Mutating a minibinder against a restriction enzyme subunit

The target is subunit R of a type I restriction-modification system from Gracilibacillus boraciitolerans.

Target sequence: MAALGKFRLFAETMTKYILAFEEVDEPYGMSQVDRLRLLYQEQVLSRSINELFQMIRMSGNKATHEALYGTVEEAKIIHRTAYQLATWYMEVYGDWNFEVPPPIKTQKILN

Starting binder sequence: MDLTEEEMKEELEQAIIWFERLLEKKEKELEETKKKGKEISRRLLLKIEMAKAMIEIAKEIKNA

Here is the predicted structure of the unmutated complex.
């Protein structure tokens, strides 16, 4: 569960910097759900990216993820989700001259 | 297709590498800007600070 909290911090930190980068006003005390709503309304996030952030925001919540709550499978899903968000961030906000290597799992045996 | 703990760590390390490369590149841009003039963009500073924060958090996750 401690690892899931760090993944939520990862996503929250990312969205806070995205808000600052896009010069979108962030009222004091804004929650992650509010940040995601605003970024989606401003068309900074696609629907698919917003869903990835929502998965991380709701991770570790028994009421939301009762079947996966506290499981190794939830941790695996959240790890992959964070990696996808990092990839997306580098594609959008990274340097276009920076070559993003293919995902490591594609280079490793997936079977 | 299931991810192993090793594969998850490797993906996290790859993300750290991406942010570290971005940080290195942007810090060089900052140093060059300082030497040539004082037109340091807000976007450049934000990219540097973002990269530092994401690296720190990702390393904490990797070492947890």
């Amino acid at each position: 569960m401690a690892a899931l909290g760090k993944f939520r911090l990862f996503a929250e930190t990312m969205t806070k910097y995205i808000l600052a980068f896009e010069e979108v006003d962030e009222p004091y005390g804004m929650s992650q759900v509010d940040r995601l709503r605003l970024l989606y309304q401003e068309q900074v996030l696609s629907r698919s990216i917003n869903e990835l952030f929502q998965m991380i925001r709701m991770s570790g919540n028994k009421a939301t993820h009762e079947a996966l709550y506290g499981t190794v499978e939830e941790a695996k899903i959240i790890h992959r989700t964070a990696y996808q968000l990092a990839t997306w961030y580098m594609e959008v906000y990274g340097d276009w001259n920076f070559e993003v290597p293919p995902p490591i799992k594609t280079q490793k045996i997936l079977n | 297709m299931d991810l192993t703990e090793e594969e998850m760590k490797e993906e996290l390390e790859q993300a750290i590498i991406w942010f570290e490369r971005l940080l290195e590149k942007k810090e060089k841009e900052l140093e060059e800007t300082k030497k040539k003039g004082k037109e340091i963009s807000r976007r450049l500073l934000l990219k540097i600070e973002m990269a530092k924060a994401m690296i720190e958090i990702a390393k904490e996750i990797k070492n947890a």

Every structure and outcome here reflects a computed prediction of the interface, not a laboratory measurement.

The first design introduces Leu46Ala and Ala53Val into the starting binder, our initial template, and ranks far lower. In the template's second helix, Leu46 rests against target Ala20 and Phe21, and Ala53 against target Tyr17. The mutant cannot be placed reliably on the target. Lost hydrophobic surface at 46 or crowding at 53 could be responsible, and neither mutation is kept.

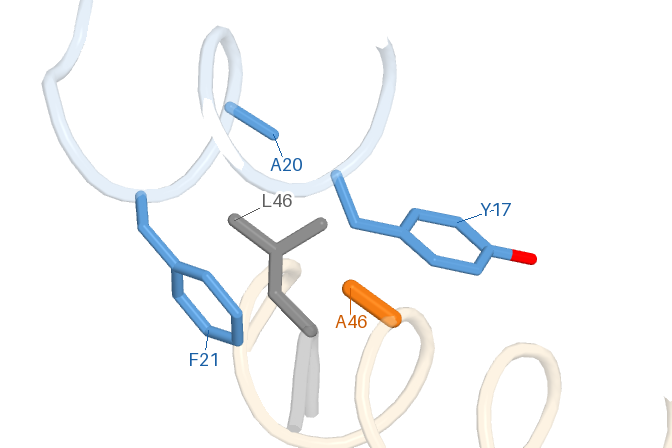
Leu46Ala near target Tyr17, Ala20 and Phe21, with the old side chain gray, the new one orange and target residues blue. Dashes in these pictures mark polar contacts in a single prediction; the discussion ignores those that don't recur across predictions.

With Glu7Phe and Arg43Val, computed binding goes down sharply. Binder Glu7 only grazes target Ile109, whereas Arg43 lies against target Phe21. Again no dependable arrangement emerges. Valine is short and a poor helix former, which may matter, but its effect cannot be separated from that of the phenylalanine.

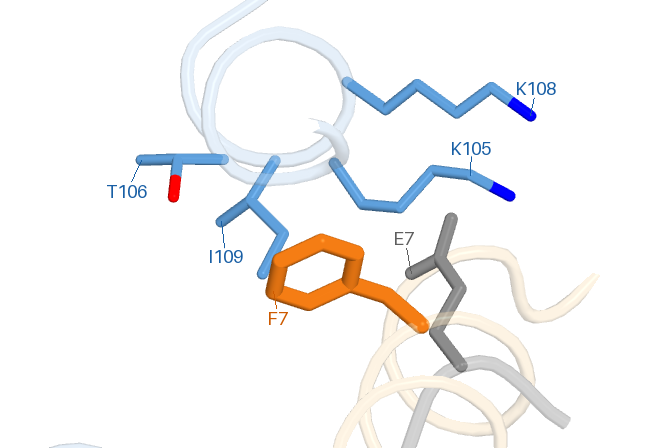
Glu7Phe beside target Lys105, Thr106, Lys108 and Ile109.

The pair Lys25Glu and Arg42Tyr is computed to be unfavorable. Binder Lys25 forms a salt bridge with target Asp95, while Arg42 forms one with target Glu23 and hydrogen bonds to the backbone of Ala20. After mutation, Glu25 touches target Phe98 instead, and Tyr42 finds no lasting partner. Removing positive charges opposite acidic residues is the likely cost.

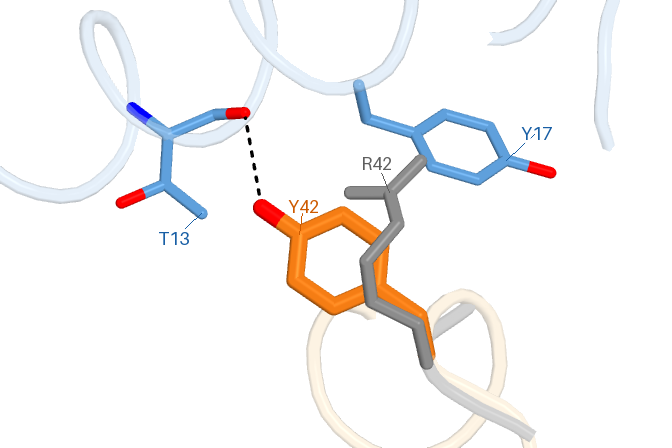
Arg42Tyr with target Tyr17 and Thr13, the old binder superimposed on the new pose.

Next come Trp18Met and Arg43Lys, and the modelled interface improves. In the first helix, Trp18 occupies a largely hydrophobic patch formed by target Tyr83, Ala86, Thr87, Met90 and Phe98, extending to Val100 and Pro101. Met18 retains the core of that patch, and neighboring Phe19 gains contact with target Ala86. Lys43 meets target Phe21 as arginine does. Flexible methionine may let the helix settle better than a rigid indole allows, although either mutation could supply the gain. Both enter the template.

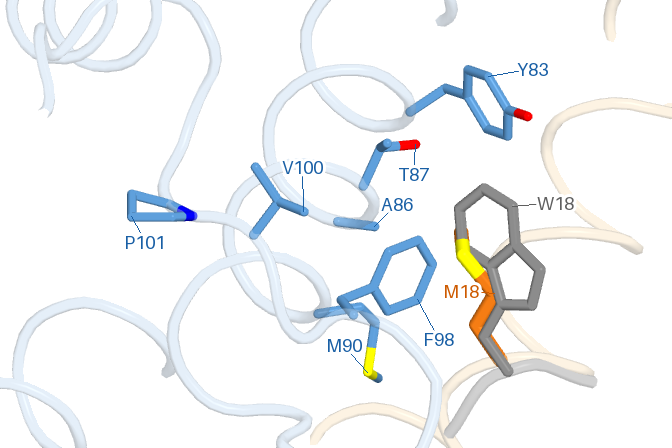
Trp18Met among target Tyr83, Ala86, Thr87, Met90 and Phe98.

A design carrying Glu11Arg and Lys47Arg ranks lower than this new template. Binder Glu11 forms a salt bridge with target Arg80, so arginine here replaces an attraction with neighboring positive charges, though it still touches target Tyr83. Arg47 preserves the lysine's contacts. Repulsion is plausible, but this design alone cannot assign the loss.

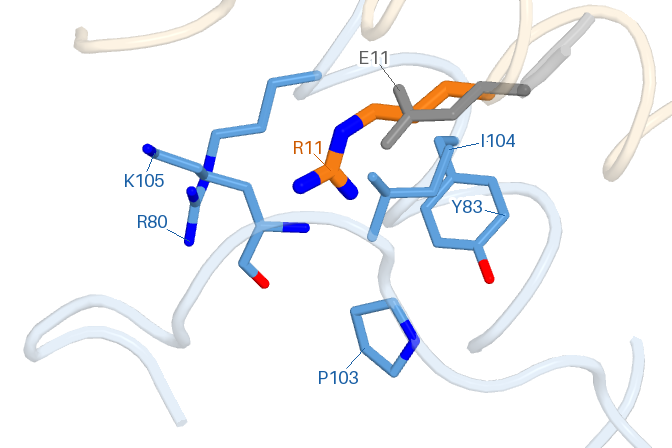
Glu11Arg near target Arg80 and Tyr83.

When Lys47Arg is made alone, computed binding also goes down. Both side chains lie against target Phe21 and hydrogen bond to the backbone of target Tyr93, so the contacts do not explain the difference. The result does show that the preceding loss need not come from position 11 alone.

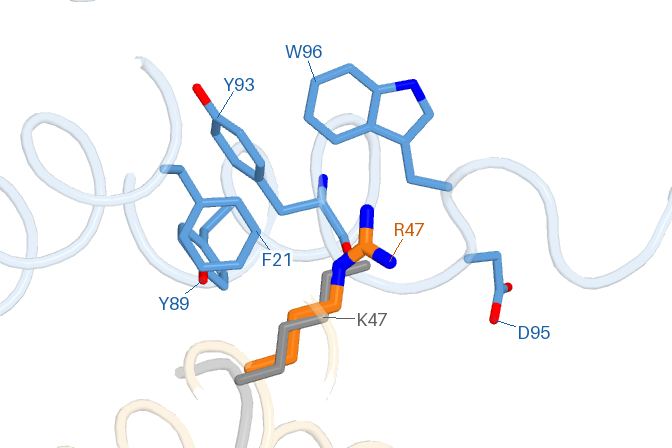
Lys47Arg near target Phe21, Tyr93 and Asp95.

The single mutation Glu11Ile is computed to be favorable. The binder gives up its salt bridge to target Arg80, and isoleucine instead meets target His79 and Ile109. Binder Leu3 also gains packing against target Lys76 and Ile109. An exposed salt bridge often contributes little because both charges are already well solvated, so nonpolar contact may be worth more here. Ile11 joins the template.

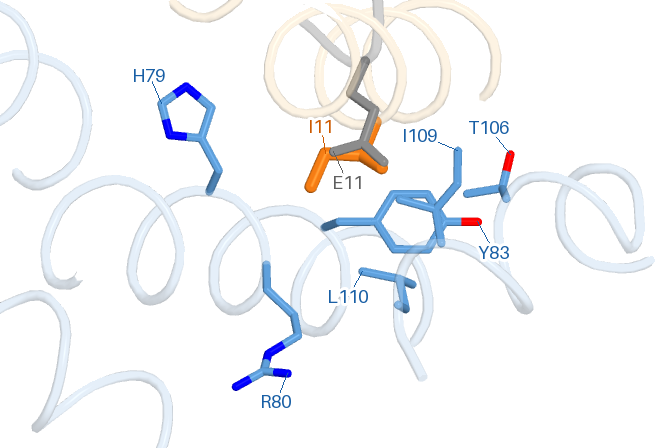
Glu11Ile with target His79, Arg80, Tyr83 and Ile109.

With Met1Asp and Met8Lys, the modelled interface deteriorates. Binder residue 1 hardly reaches the target in either form. Met8, however, nestles against target Ala75, Lys76 and His79, of which lysine retains only His79. The salt bridge from binder Asp2 to target Lys76 also disappears. A positive charge probably suits this site beside a target lysine less well than methionine does.

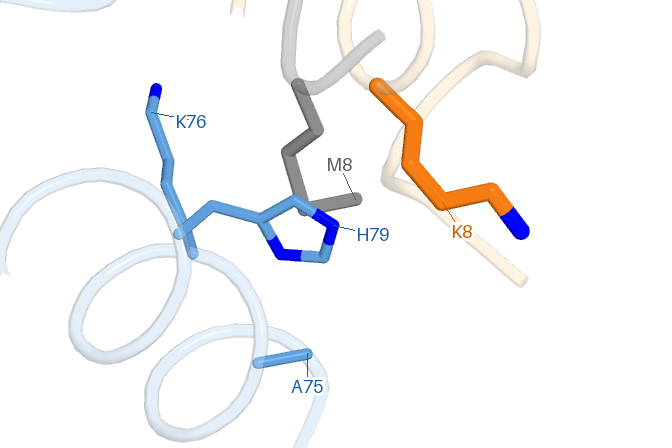
Met8Lys beside target Ala75, Lys76 and His79.

Combining Glu49Gln with Ile57Ser gives a design that ranks lower. Binder residue 49 stays against target Tyr17 in both forms. Ile57 covers target Leu9, Phe10 and Thr13, whereas the small, polar serine reaches only Phe10. Thinner hydrophobic packing is a reasonable explanation, although binder Lys43 also leaves target Phe21, and Lys47 loses its hydrogen bond to the target backbone.

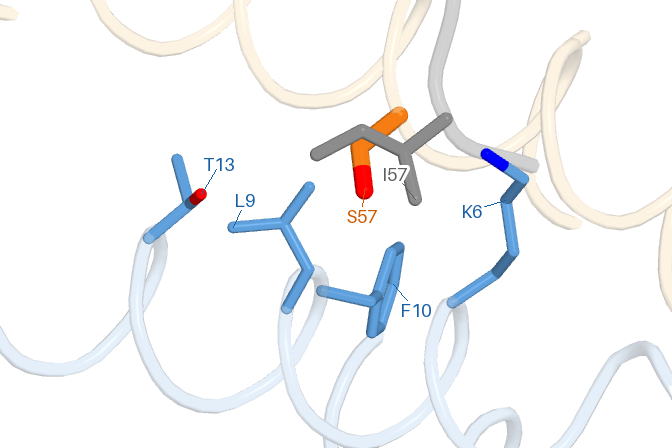
Ile57Ser opposite target Leu9, Phe10 and Thr13.

Ala51Tyr, made alone, is computed to be strongly unfavorable. The alanine has no persistent contact with the target, while tyrosine adds a hydrogen bond to the backbone of target Tyr93. Far away, binder Asp2 and Leu3 lose interactions with target Lys76. The bulky ring may disturb how the binder sits, illustrating that a new hydrogen bond need not bring a net gain.

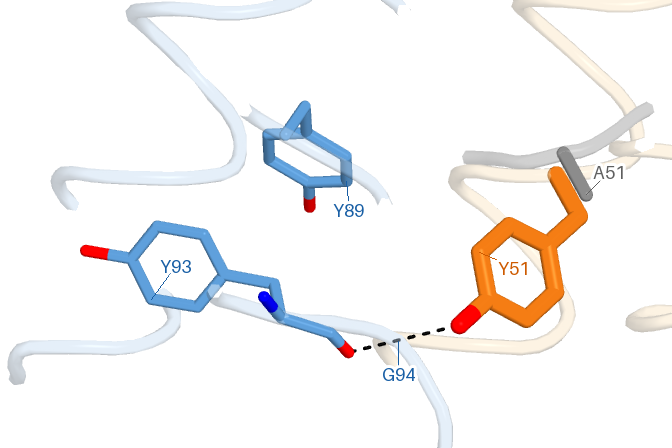
Ala51Tyr near target Tyr89, Tyr93 and Gly94.

After Glu10Arg and Ile61Val, computed binding goes down steeply. Binder Glu10 forms a salt bridge with target Lys105, which arginine exchanges for contact with target Ile104. Val61 still touches target Lys6 and Phe7, but binder Asp2 and Leu3 again lose interactions with target Lys76. The charge reversal, the smaller side chain or both may be responsible.

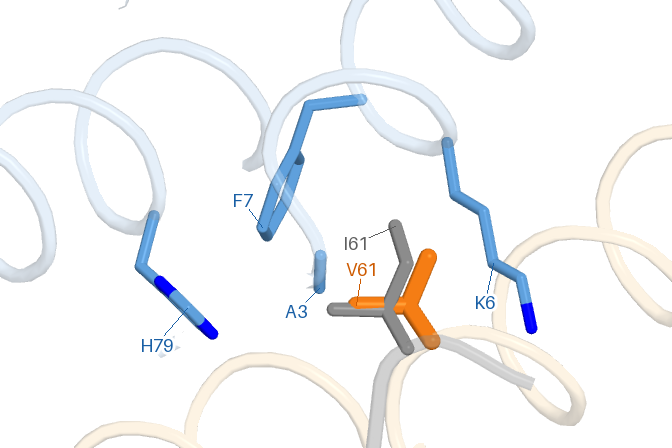
Ile61Val beside target Lys6 and Phe7.

The design with Leu22Val and Ile57Leu ranks far lower. In the template, Leu22 contacts target Met90, and Ile57 contacts target Leu9, Phe10 and Thr13. The mutant yields no trustworthy complex to compare. Since both mutations preserve hydrophobicity, side-chain length or branching probably matters at one or both sites.

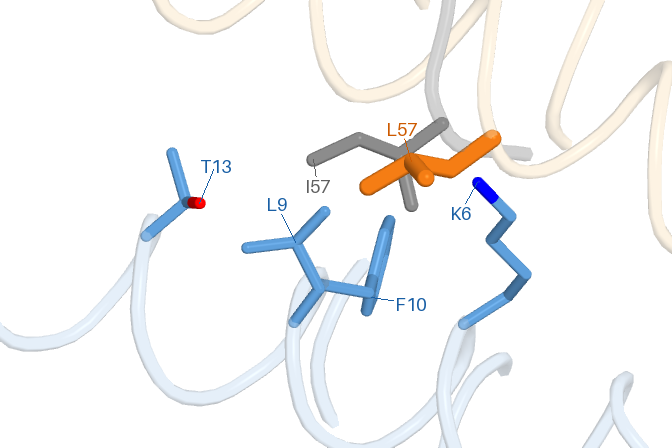
Ile57Leu with target Leu9, Phe10 and Thr13.

On introducing Phe19His and Lys43Tyr, the modelled interface deteriorates markedly. Binder Phe19 sits among target Phe10, Ala86, Tyr89 and Met90, but histidine keeps only Tyr89, to which it hydrogen bonds. Tyr43 leaves target Phe21 for Glu23 and Asp25, and the whole binder shifts. The new polar interactions apparently fail to repay the lost hydrophobic packing.

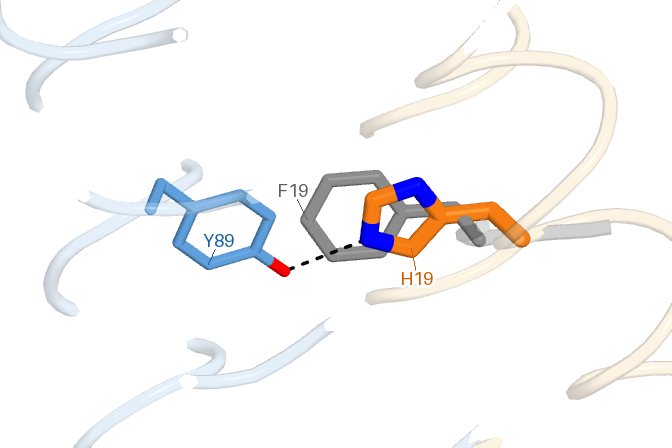
Phe19His beside target Tyr89, the old binder superimposed on the new pose.

With Ile11Phe and Leu12Met, computed binding goes up. Where Ile11 touches target His79 and Ile109, phenylalanine lies against His79, Arg80 and Tyr83, whose flat groups suit an aromatic ring. Binder Leu12 has no stable target contact, but methionine reaches target Phe7, His79 and Ala82. Binder Glu7 also replaces Asp2 as the salt bridge partner of target Lys76. Both mutations appear to extend packing, so neither can take sole credit, and both pass into the template.

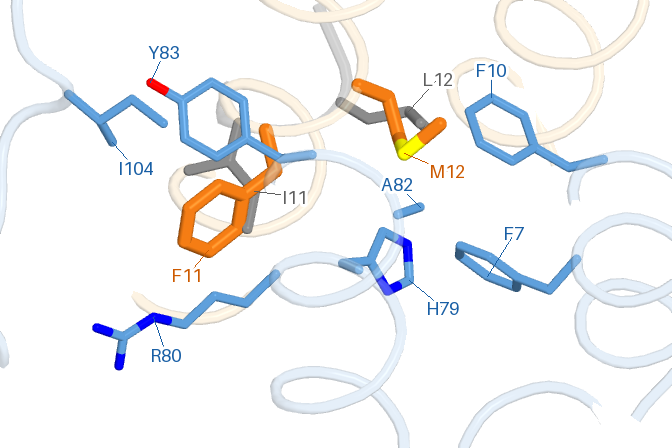
Ile11Phe and Leu12Met among target Phe7, His79, Arg80, Ala82 and Tyr83.

Lys26Tyr together with Ala53Gly is computed to be highly unfavorable. Binder Lys26 pairs with target Asp95, whereas tyrosine merely brushes target Tyr93. Gly53 loses the alanine's faint contact with target Thr13 and Tyr17. The missing salt bridge and glycine's tendency to destabilize helices could both contribute.

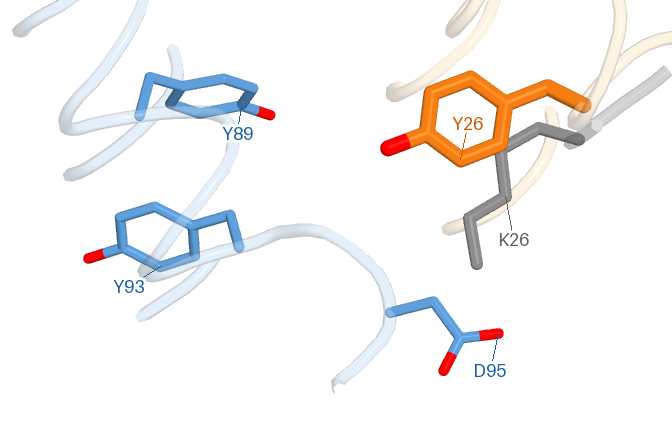
Lys26Tyr near target Tyr89, Tyr93 and Asp95.

Met18Trp and Lys43Arg restore two starting residues, and the design ranks far lower. Tryptophan gains target Trp96 and Val100 but loses Thr87, Phe98 and Pro101. Arg43 stays on target Phe21 and adds a hydrogen bond to its backbone. Meanwhile binder Met8 leaves target Ala75, Lys76 and His79, suggesting that the larger ring displaces the first helix. The Met18 and Lys43 pair is thus preferred in two backgrounds, though its members remain unseparated.

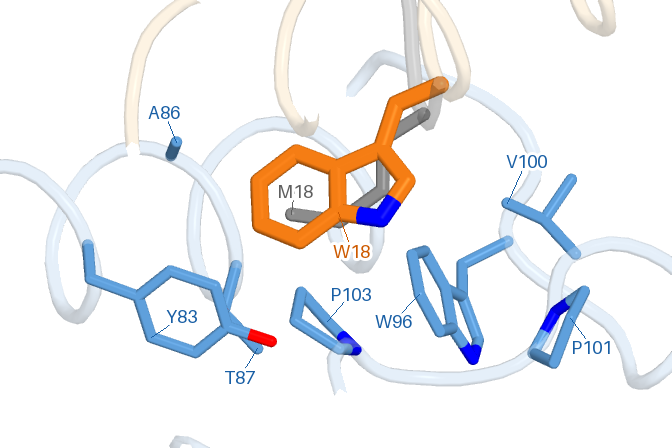
Met18Trp among target Tyr83, Ala86, Trp96 and Val100.

Lys47Met leaves computed binding essentially unchanged. In this template, Lys47 touches target Phe21 and Tyr93, hydrogen bonds to the latter's backbone and forms a salt bridge with target Asp95. Methionine gives up the polar interactions but keeps both aromatic neighbors and adds target Tyr89. Extra packing may offset the loss, and the template retains lysine.

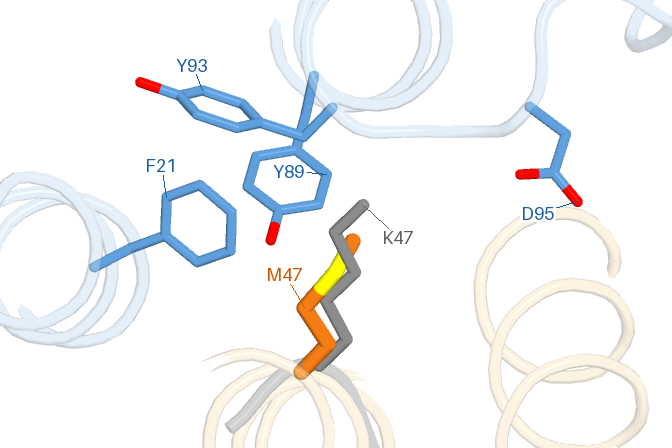
Lys47Met with target Phe21, Tyr89, Tyr93 and Asp95.

The best design overall carries Glu11Phe, Leu12Met, Trp18Met and Arg43Lys. It ranks far higher than the starting binder, and its interface is predicted with confidence.

Final binder sequence: MDLTEEEMKEFMEQAIIMFERLLEKKEKELEETKKKGKEISRKLLLKIEMAKAMIEIAKEIKNA

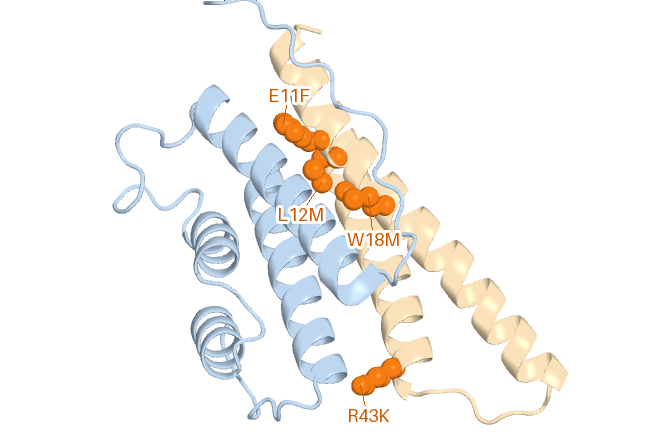
The final complex, with the target pale blue, the binder pale orange and side chains that differ from the start as orange spheres.

For this target, the predictions favor a hydrophobic face spanning both binder helices. On the first, Met8, aromatic Phe11 and Met12 surround target His79, while flexible Met18, Phe19 and Leu22 cover the patch around target Met90. On the second, nonpolar Leu46, Met50, Met54, Ile57 and Ile61 follow the target helix from Phe21 to Lys6, although positions 50 and 54 are untested. At the edges, the preferred designs keep Lys26 and Arg42 opposite target Asp95 and Glu23, and Lys43 against target Phe21. Binder position 47 accepts lysine or methionine more readily than arginine.

The predictions argue against tyrosine at binder position 51. With less certainty, because the evidence comes from paired mutations, they also discourage tryptophan at 18, shortening or reshaping the other hydrophobic anchors or making them polar, replacing Ala53, and removing the positive charges that face the target's acidic loops.